# Side-chain substitutions in a nanobody against an HxlR-type helix-turn-helix protein

A surface that mixes arginines with exposed hydrophobic side chains poses a double problem for a binder. Charged groups need partners to replace the water they lose, while nonpolar groups need a close fit, and the same few loops must supply both. The site considered here, on an HTH hxlR-type domain-containing protein from Pseudomonadota, was a surface of this kind.

Target sequence: MKNQTIEPRVYDEDECAGCTGPEPIDILRFQRAIRAITGKWKIEIVCILVEGPLRFGELRRRLPGVTQHMLTEQLRDLANNGIVIRNAFAEIPPRVEYELSQAGIDLMPMLREMRDWMLKYEHQLTAP

Starting nanobody sequence: EVQLVESGGGLVQAGGSLRLSCVASGITLDDFLMAWYRQPPGNERDWVATILDDSTKYADSVKGRFTVSRDNAKNTLYLQMNSLEPEDTATYYCWDGAVDIWGQGTLVTVSS

Backbone model:
């Protein structure tokens, strides 16, 4: 009895007539979502901003080791991807605060599920 | 380190023009919020002009005379000052909203 060979799944065309597997565009959308939060400091920034808007200096103080350049780039990327809002407060004097968009806020339950999944399978996924 | 360096100040007669520059280093400028401020001698720092994307705003005292612009390819913010008056005498500062930092300033003196 051999159970160690992994063979590709073969779909019966008739059995899968009603199947709704991921379409290529849905996979591309998922990959884009993953890339939007992948990279140095991005998850950390999201987690820090959960509690409310912060100025650049306050964010930097909460991220030991981040440079001004790196933090600026990561905030710009997160803003371009709609996860962070760069709030420009009009008027005199102008100021800037960073906060999560609703999309950024809605990421938190998903990140929690990913953390729980990693903890459940930690020894299998990161074994030495 | 991120820095903003202003230049272009000097002595000018009333009615004259000057163009100030603010060159950023350590970051690449994008179309986000930047501003010019000025501090007249012995007074507090006052807002002059703001730029966000293509939108600009001006203090009432400079409206119609000053124009803020930027050239991201040169990493530079500009302030074109026309029809200068003695009341425009101040140290002019550049501010970047993304990093919330100031330049060291450039002095503009307008004589009667």
């Amino acid at each position: 009895m051999k159970n160690q060979t992994i063979e590709p799944r073969v779909y019966d065309e008739d059995e899968c007539a009603g199947c709704t597997g991921p379409e290529p565009i849905d996979i591309l959308r998922f990959q884009r979502a993953i890339r939007a939060i992948t990279g140095k400091w991005k998850i950390e920034i999201v987690c820090i901003l959960v509690e409310g808007p912060l100025r650049f200096g306050e964010l930097r103080r909460r991220l030991p080791g981040v440079t001004q350049h790196m933090l600026t780039e990561q905030l710009r990327d997160l803003a371009n991807n709609g996860i962070v809002i760069r709030n420009a407060f009009a008027e005199i004097p102008p100021r800037v605060e960073y906060e999560l968009s609703q999309a950024g806020i809605d990421l938190m339950p998903m990140l929690r599920e990913m953390r729980d999944w990693m903890l459940k399978y930690e020894h299998q996924l990161t074994a030495p | 380190e991120v820095q903003l360096v202003e230049s272009g100040g000097g002595l000018v007669q009333a009615g004259g023009s000057l163009r100030l520059s603010c060159v950023a280093s350590g970051i690449t400028l994008d179309d986000f919020l930047m501003a010019w401020y000025r501090q007249p001698p012995g007074n507090e720092r006052d807002w002059v002009a703001t730029i966000l994307d293509d939108s600009t705003k001006y203090a009432d005292s400079v409206k119609g005379r000053f124009t803020v612009s930027r050239d991201n390819a040169k990493n530079t913010l500009y302030l074109q000052m026309n029809s200068l008056e003695p009341e425009d005498t101040a140290t002019y500062y550049c501010w970047d909203g993304a990093v919330d930092i100031w330049g060291q300033g450039t002095l503009v003196t307008v004589s009667s």

All structures and binding effects described here were computed, and none was measured. Residues are numbered sequentially along each chain, without an antibody numbering scheme.

In the starting model, the nanobody's CDR1 loop lay against target His69, Arg76 and Arg86, while CDR3 reached target Arg55, Phe56 and Tyr98. Framework residues covered the target loop around Pro94. Each mutant was made from the working design, meaning the best design up to that point, and was compared with it. Every substitution was in the binder.

1. The first mutant combined Asp30→Ser in CDR1 with Asp100→Asn in CDR3. Asp30 had formed salt bridges with target Arg76 and Arg86, and Asp100 with target Arg55. Predicted affinity was far lower, and the starting design was retained. The mutant could not be placed reliably on the target. Removing negative charge opposite the arginines was a plausible cause, although the effects of the two substitutions could not be separated.

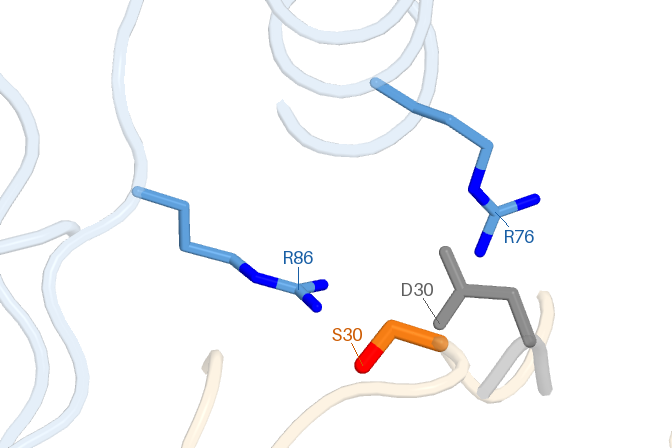
Asp30→Ser beside target Arg76 and Arg86, with the old side chain in gray, the new one in orange and target residues in blue. In every panel, a dashed line is a polar contact in that particular model; the description keeps to bonds found in a majority of the models.

2. Gly97→Ser added a small polar side chain in CDR3, where the glycine had only grazed target Val96 and Tyr98. This was predicted to impair binding severely, so glycine stayed. No dependable complex emerged. Glycine fits tight spaces and adopts backbone angles that strain other residues, and either property may have mattered here.

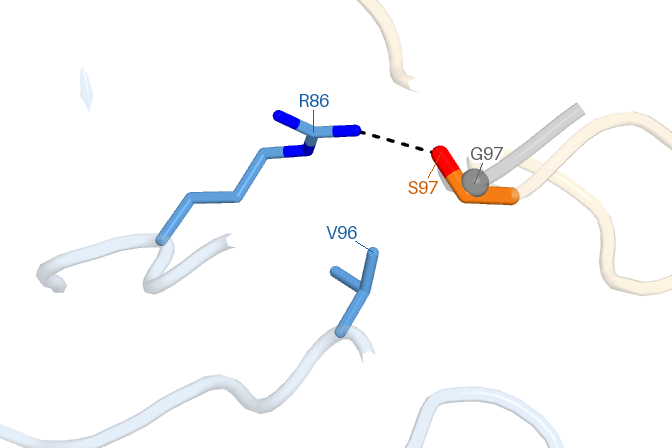
Gly97→Ser, shown with target Arg86 and Val96.

3. Gly97→Thr put a branched side chain at the same position, next to target Val96 and Tyr98. The mutant ranked far lower, had no well-defined bound arrangement and was discarded. Taken with the serine result, this suggested that the loop had little tolerance for a side chain there.

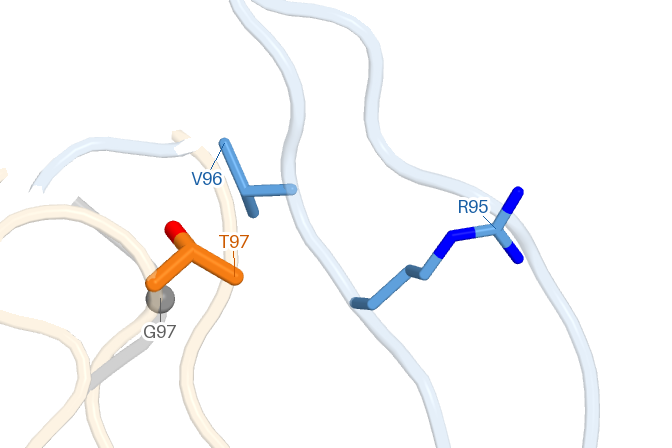
Gly97→Thr laid onto the working design's pose, near target Arg95 and Val96.

4. Asp30→Glu lengthened the acid paired with target Arg76 and Arg86, while Asp100→Tyr replaced the partner of target Arg55 with an aromatic ring. By the model, the mutant was much less likely to bind, and both aspartates were kept. Its position on the target was uncertain. Tyrosine cannot supply the charge that Arg55 had paired with, but the longer acid at position 30 may also have fitted poorly.

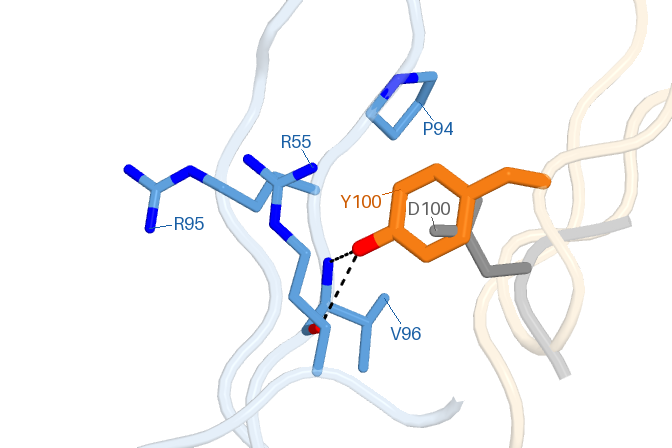
Asp100→Tyr among target Arg55, Pro94, Arg95 and Val96.

5. Gly26→Ser and Thr28→Pro altered CDR1 residues that had made backbone hydrogen bonds with target His69 and Arg76, respectively. The pair was expected to reduce affinity and was not carried forward. Ser26 had no persistent contact, and Pro28 merely brushed Arg76. Elsewhere, binder Lys57 gained a hydrogen bond to the backbone of target Ala90, and binder Tyr37 lost its packing against target Pro94. The missing CDR1 hydrogen bonds offered a likely explanation. Proline lacks an amide hydrogen and restricts the backbone, though its share of the loss was not isolated.

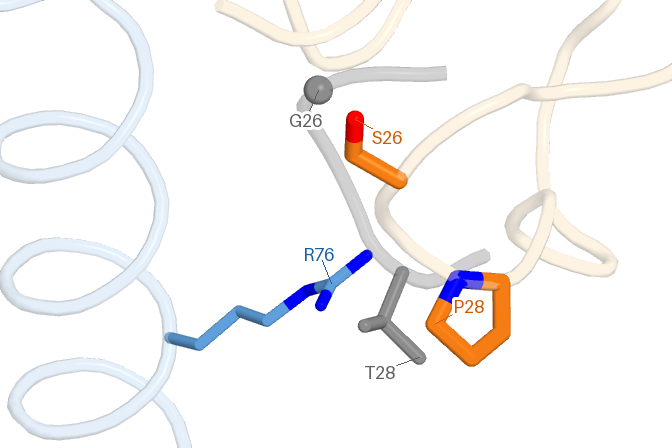
Thr28→Pro and Gly26→Ser, with target Arg76.

6. Asp100→Glu extended the CDR3 acid that paired with target Arg55 by one methylene group. Predicted affinity was higher, and this mutant became the working design. Glu100 kept the salt bridge, rested against target Phe56 and hydrogen-bonded to the backbone of target Gly57. The extra length probably let it reach these partners without giving up the charge pairing.

Contacts also shifted farther away. Binder Leu33 met target Arg95, binder Val99 met target Gln68, and binder Lys57 bonded to the backbone of target Ala90. Binder Gly26 lost its hydrogen bond to target His69, and binder Tyr37 lost its packing against target Pro93 and Pro94.

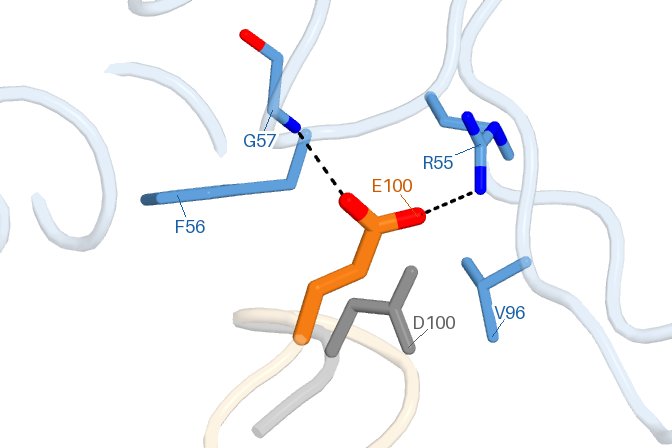
Asp100→Glu with target Arg55, Phe56, Gly57 and Val96.

7. Leu33→Phe and Ala98→Leu enlarged two nonpolar residues. Leu33 in CDR1 had nestled among target Ala88, Pro94, Arg95 and Val96, and Ala98 in CDR3 had made a backbone hydrogen bond with target Tyr98. The combination was predicted to impair binding greatly and was dropped. The model gave no trustworthy placement. Either larger side chain could have crowded the target's strands.

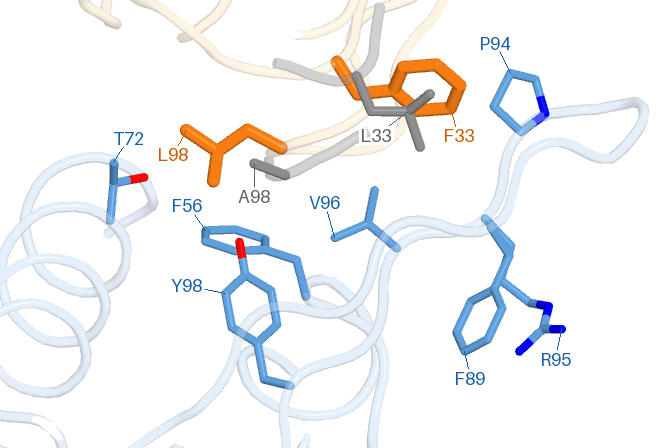
Leu33→Phe and Ala98→Leu, with target residues including Phe56, Pro94, Val96 and Tyr98.

8. Thr28→Asp introduced an acid where threonine had made a backbone hydrogen bond with target Arg76. The mutant ranked far below the working design, so Thr28 remained. No convincing interface was predicted, despite the nearby positive charge. Threonine may have helped to shape CDR1, or the new acid may have repelled binder Asp30 and Asp31.

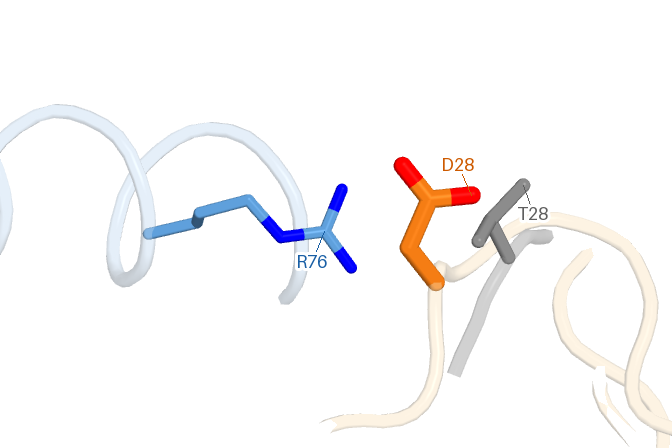
Thr28→Asp next to target Arg76.

9. Asp30→Ser was now paired with Leu33→Met. The aspartate had bridged target Arg76 and Arg86, and the leucine had covered target Ala88 and the stretch from Pro94 to Val96. These substitutions were expected to reduce affinity sharply, and neither was kept. The bound geometry was unresolved. The lost charge, the exchange of a branched side chain for a more flexible one, or both could have been responsible.

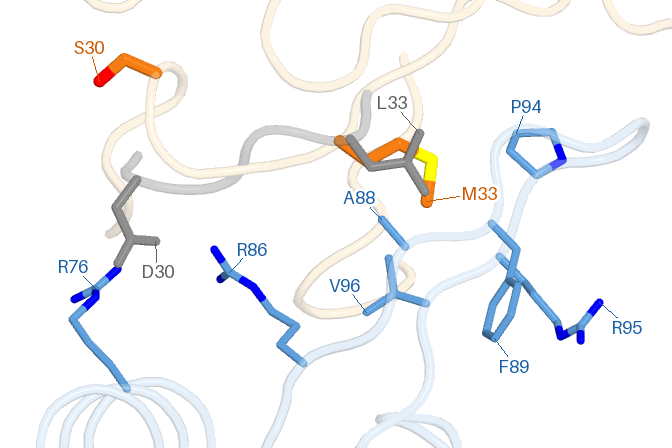
Leu33→Met and Asp30→Ser superimposed on the working design's pose, with target residues including Arg76, Arg86, Ala88 and Val96.

10. Asp30→Gln placed a neutral amide opposite target Arg76 and Arg86, and Thr50→Ser trimmed a CDR2 residue in faint contact with target Ala90 and Pro94. Predicted affinity was much lower, leaving the working design unchanged. No reliable contacts could be assigned. Every mutant that replaced Asp30 had fared badly, which pointed to a role for this acid, but each had also carried a second substitution.

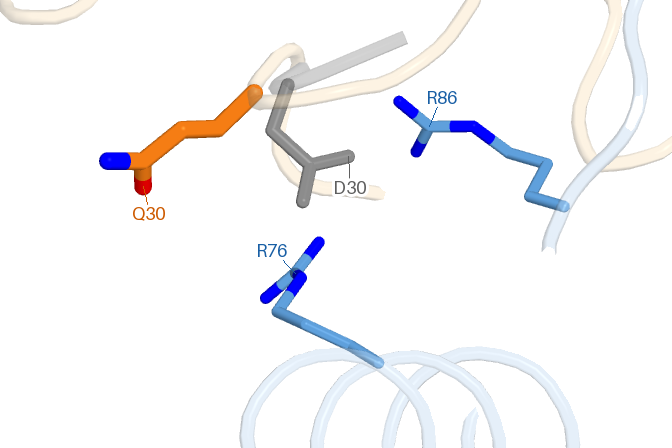
Asp30→Gln beside target Arg76 and Arg86.

11. Gly26→Leu added a bulky side chain at the start of CDR1, where glycine now only skimmed target His69. Predicted affinity was essentially unchanged, and the working design kept glycine. Leu26 touched His69 just as lightly. Binder Val2 gained packing against that histidine and binder Leu33 against target Ala90, while binder Ile27 drew away from target Thr72 and binder Trp47 from target Pro94. The leucine probably sat at the rim of the interface, where it had room but little to hold.

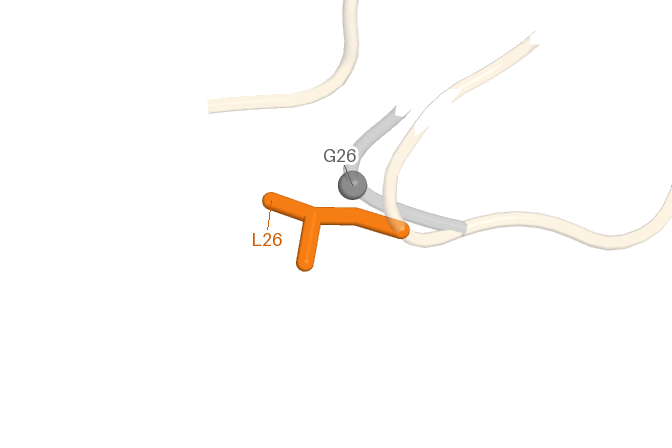
Gly26→Leu, with no target residue close enough to be drawn.

12. Asp31→Gly removed a CDR1 side chain that had no lasting contact with the target. The model judged this mutant far less likely to bind, and it was set aside. It had no clear docking position, and the old contacts did not explain the loss. One possibility was that glycine loosened a loop whose other residues needed precise placement.

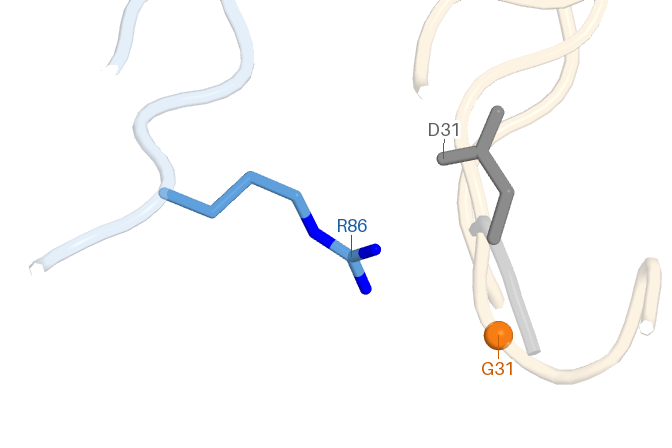
Asp31→Gly overlaid on the working design's pose, with target Arg86.

13. Ile27→Tyr in CDR1 came together with Trp95→Ser in CDR3. Ile27 had leaned on target Thr72 and Arg76, and Trp95 had lain against target Pro94. The mutant ranked much lower and was not retained. Its complex could not be modelled with confidence. Aromatic rings pack well against proline, so serine may have left a gap, while tyrosine may have been too large to sit against the target helix.

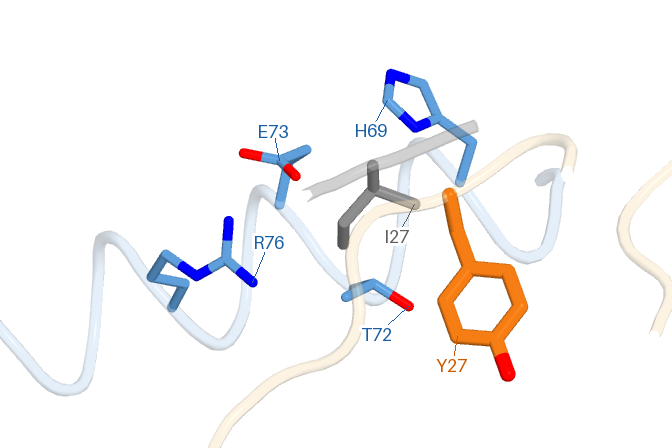
Ile27→Tyr with target His69, Thr72, Glu73 and Arg76.

14. Asp31→Glu kept the charge but lengthened the CDR1 residue that lacked a regular target partner. It was predicted to impair binding heavily, so aspartate stayed. No credible bound structure resulted, and again the contacts gave no explanation. With both glycine and glutamate disfavored, aspartate's particular geometry seemed to matter, perhaps in supporting the turn of the loop.

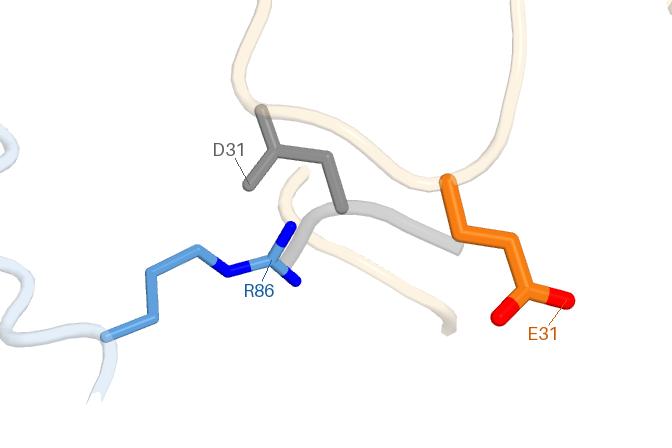
Asp31→Glu near target Arg86.

15. Phe32→Asp and Ala98→Asp put acids in both CDR1 and CDR3. Phe32 had rested against target Arg86 and Ala88, and Ala98 had its backbone hydrogen bond with target Tyr98. The pair was expected to enhance affinity, and both joined Glu100 in the working design. Asp32 formed a salt bridge with target Arg76. Asp98 kept the backbone bond, packed against target Arg86 and Val96, and formed a salt bridge with Arg86.

Binder Asp30 gave up its own bridge to target Arg86, while binder Gly26 and Asp31 gained backbone hydrogen bonds with target His69 and Arg86, respectively. Binder Val2 lost its backbone bond with target Gln68, and binder Leu33 lost its packing against target Arg95. Better distribution of acids around the arginines probably outweighed these losses, but neither substitution could be credited alone.

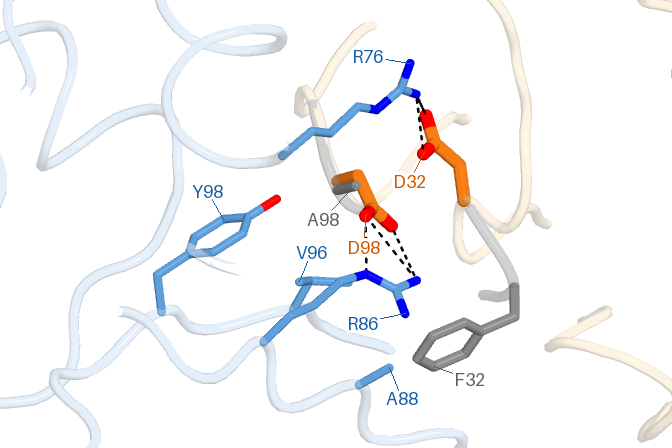
Ala98→Asp and Phe32→Asp with target Arg76, Arg86, Ala88, Val96 and Tyr98.

16. Val99→Ile added one carbon to the CDR3 side chain that sat against target Phe56. The substitution was predicted to improve binding and was carried into the working design. Ile99 touched both Phe56 and target Thr72, although binder Val2 lost its packing against target Gln68. Isoleucine likely filled the space between Phe56 and Thr72 more completely while preserving valine's branching near the backbone.

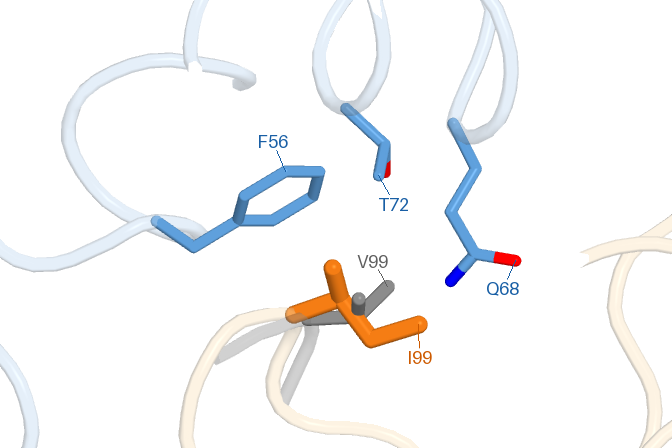
Val99→Ile with target Phe56, Gln68 and Thr72.

17. Asp98→Val placed a nonpolar side chain where aspartate had paired with target Arg86, packed against target Val96 and made a backbone bond with target Tyr98. Predicted affinity was far lower, and Asp98 was kept. The model found no secure binding arrangement. This supported a role for the salt bridge. However, alanine had been compatible with a defined complex earlier, so valine's bulk may also have hurt, as leucine's might have in mutant 7.

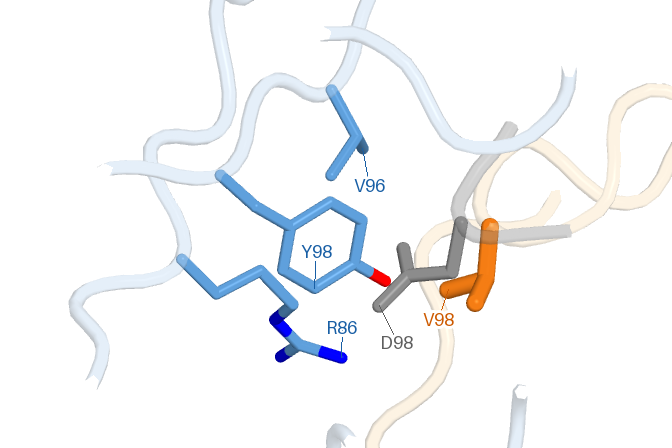
Asp98→Val beside target Arg86, Val96 and Tyr98.

18. Gly26→Arg and Asp31→Pro changed CDR1 residues that now made backbone hydrogen bonds with target His69 and Arg86, respectively. By the model, binding became far less likely, and the working design stood. The mutant's orientation on the target was poorly determined. Position 31 had already been sensitive whereas position 26 had accepted leucine, making proline the stronger suspect, although a positive charge near this arginine-rich site could also have contributed.

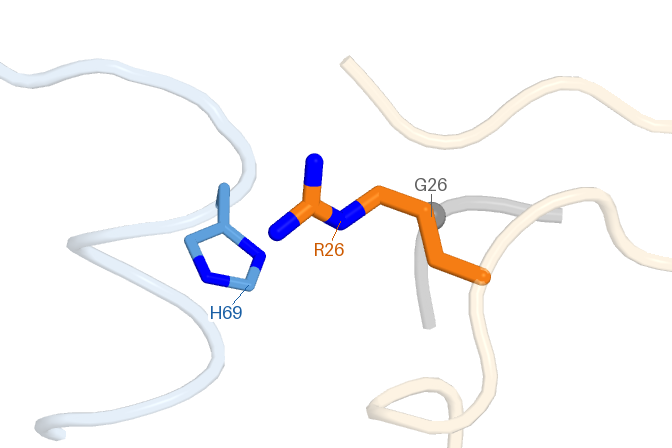
Gly26→Arg laid onto the working design's pose, with target His69.

The best design overall carried Phe32→Asp, Ala98→Asp, Val99→Ile and Asp100→Glu. Its predicted affinity was far higher than that of the starting nanobody, and its interface was modelled with confidence.

Final sequence: EVQLVESGGGLVQAGGSLRLSCVASGITLDDDLMAWYRQPPGNERDWVATILDDSTKYADSVKGRFTVSRDNAKNTLYLQMNSLEPEDTATYYCWDGDIEIWGQGTLVTVSS

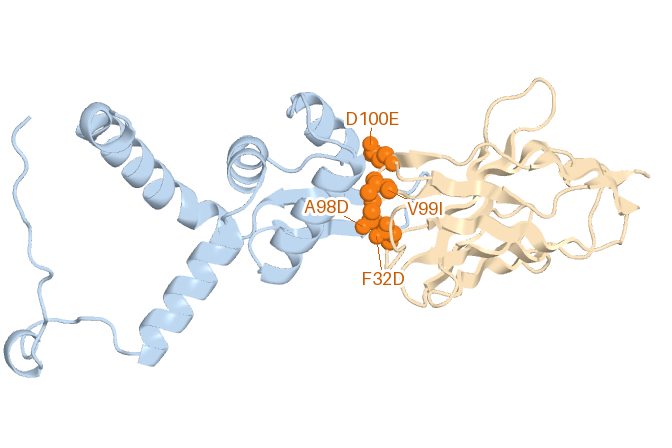
The whole final complex, with the target in pale blue, the binder in pale orange and the side chains that differ from the start as orange spheres.

For this target, the predictions favored acids of suitable reach opposite the arginines. Binder Asp30 and Asp32 paired with target Arg76, and binder Asp98 with target Arg86. At binder position 100, glutamate was preferred to aspartate, pairing with target Arg55 while also reaching Phe56 and the Gly57 backbone. Placement appeared to matter more than total charge, since an added acid at binder position 28 was strongly disfavored.

Around these charges, the predictions favored closely fitted nonpolar side chains. Binder Ile99 suited target Phe56 and Thr72 better than valine did. Binder Ile27 lay along the target helix at Thr72 and Arg76, and binder Leu33, Trp47 and Trp95 gathered around target Pro94. The case for keeping these four was less direct, because Trp47 was never changed and the others were changed only in double mutants.

The predictions also favored keeping binder Thr28, Asp31 and Gly97, which probably helped set the shape of the loops. They argued against adding a side chain at position 97 or placing a bulky nonpolar residue at position 98. Less directly, they argued against replacing Asp30 or removing the charge at position 100, while extra nonpolar bulk at position 26 brought no predicted gain.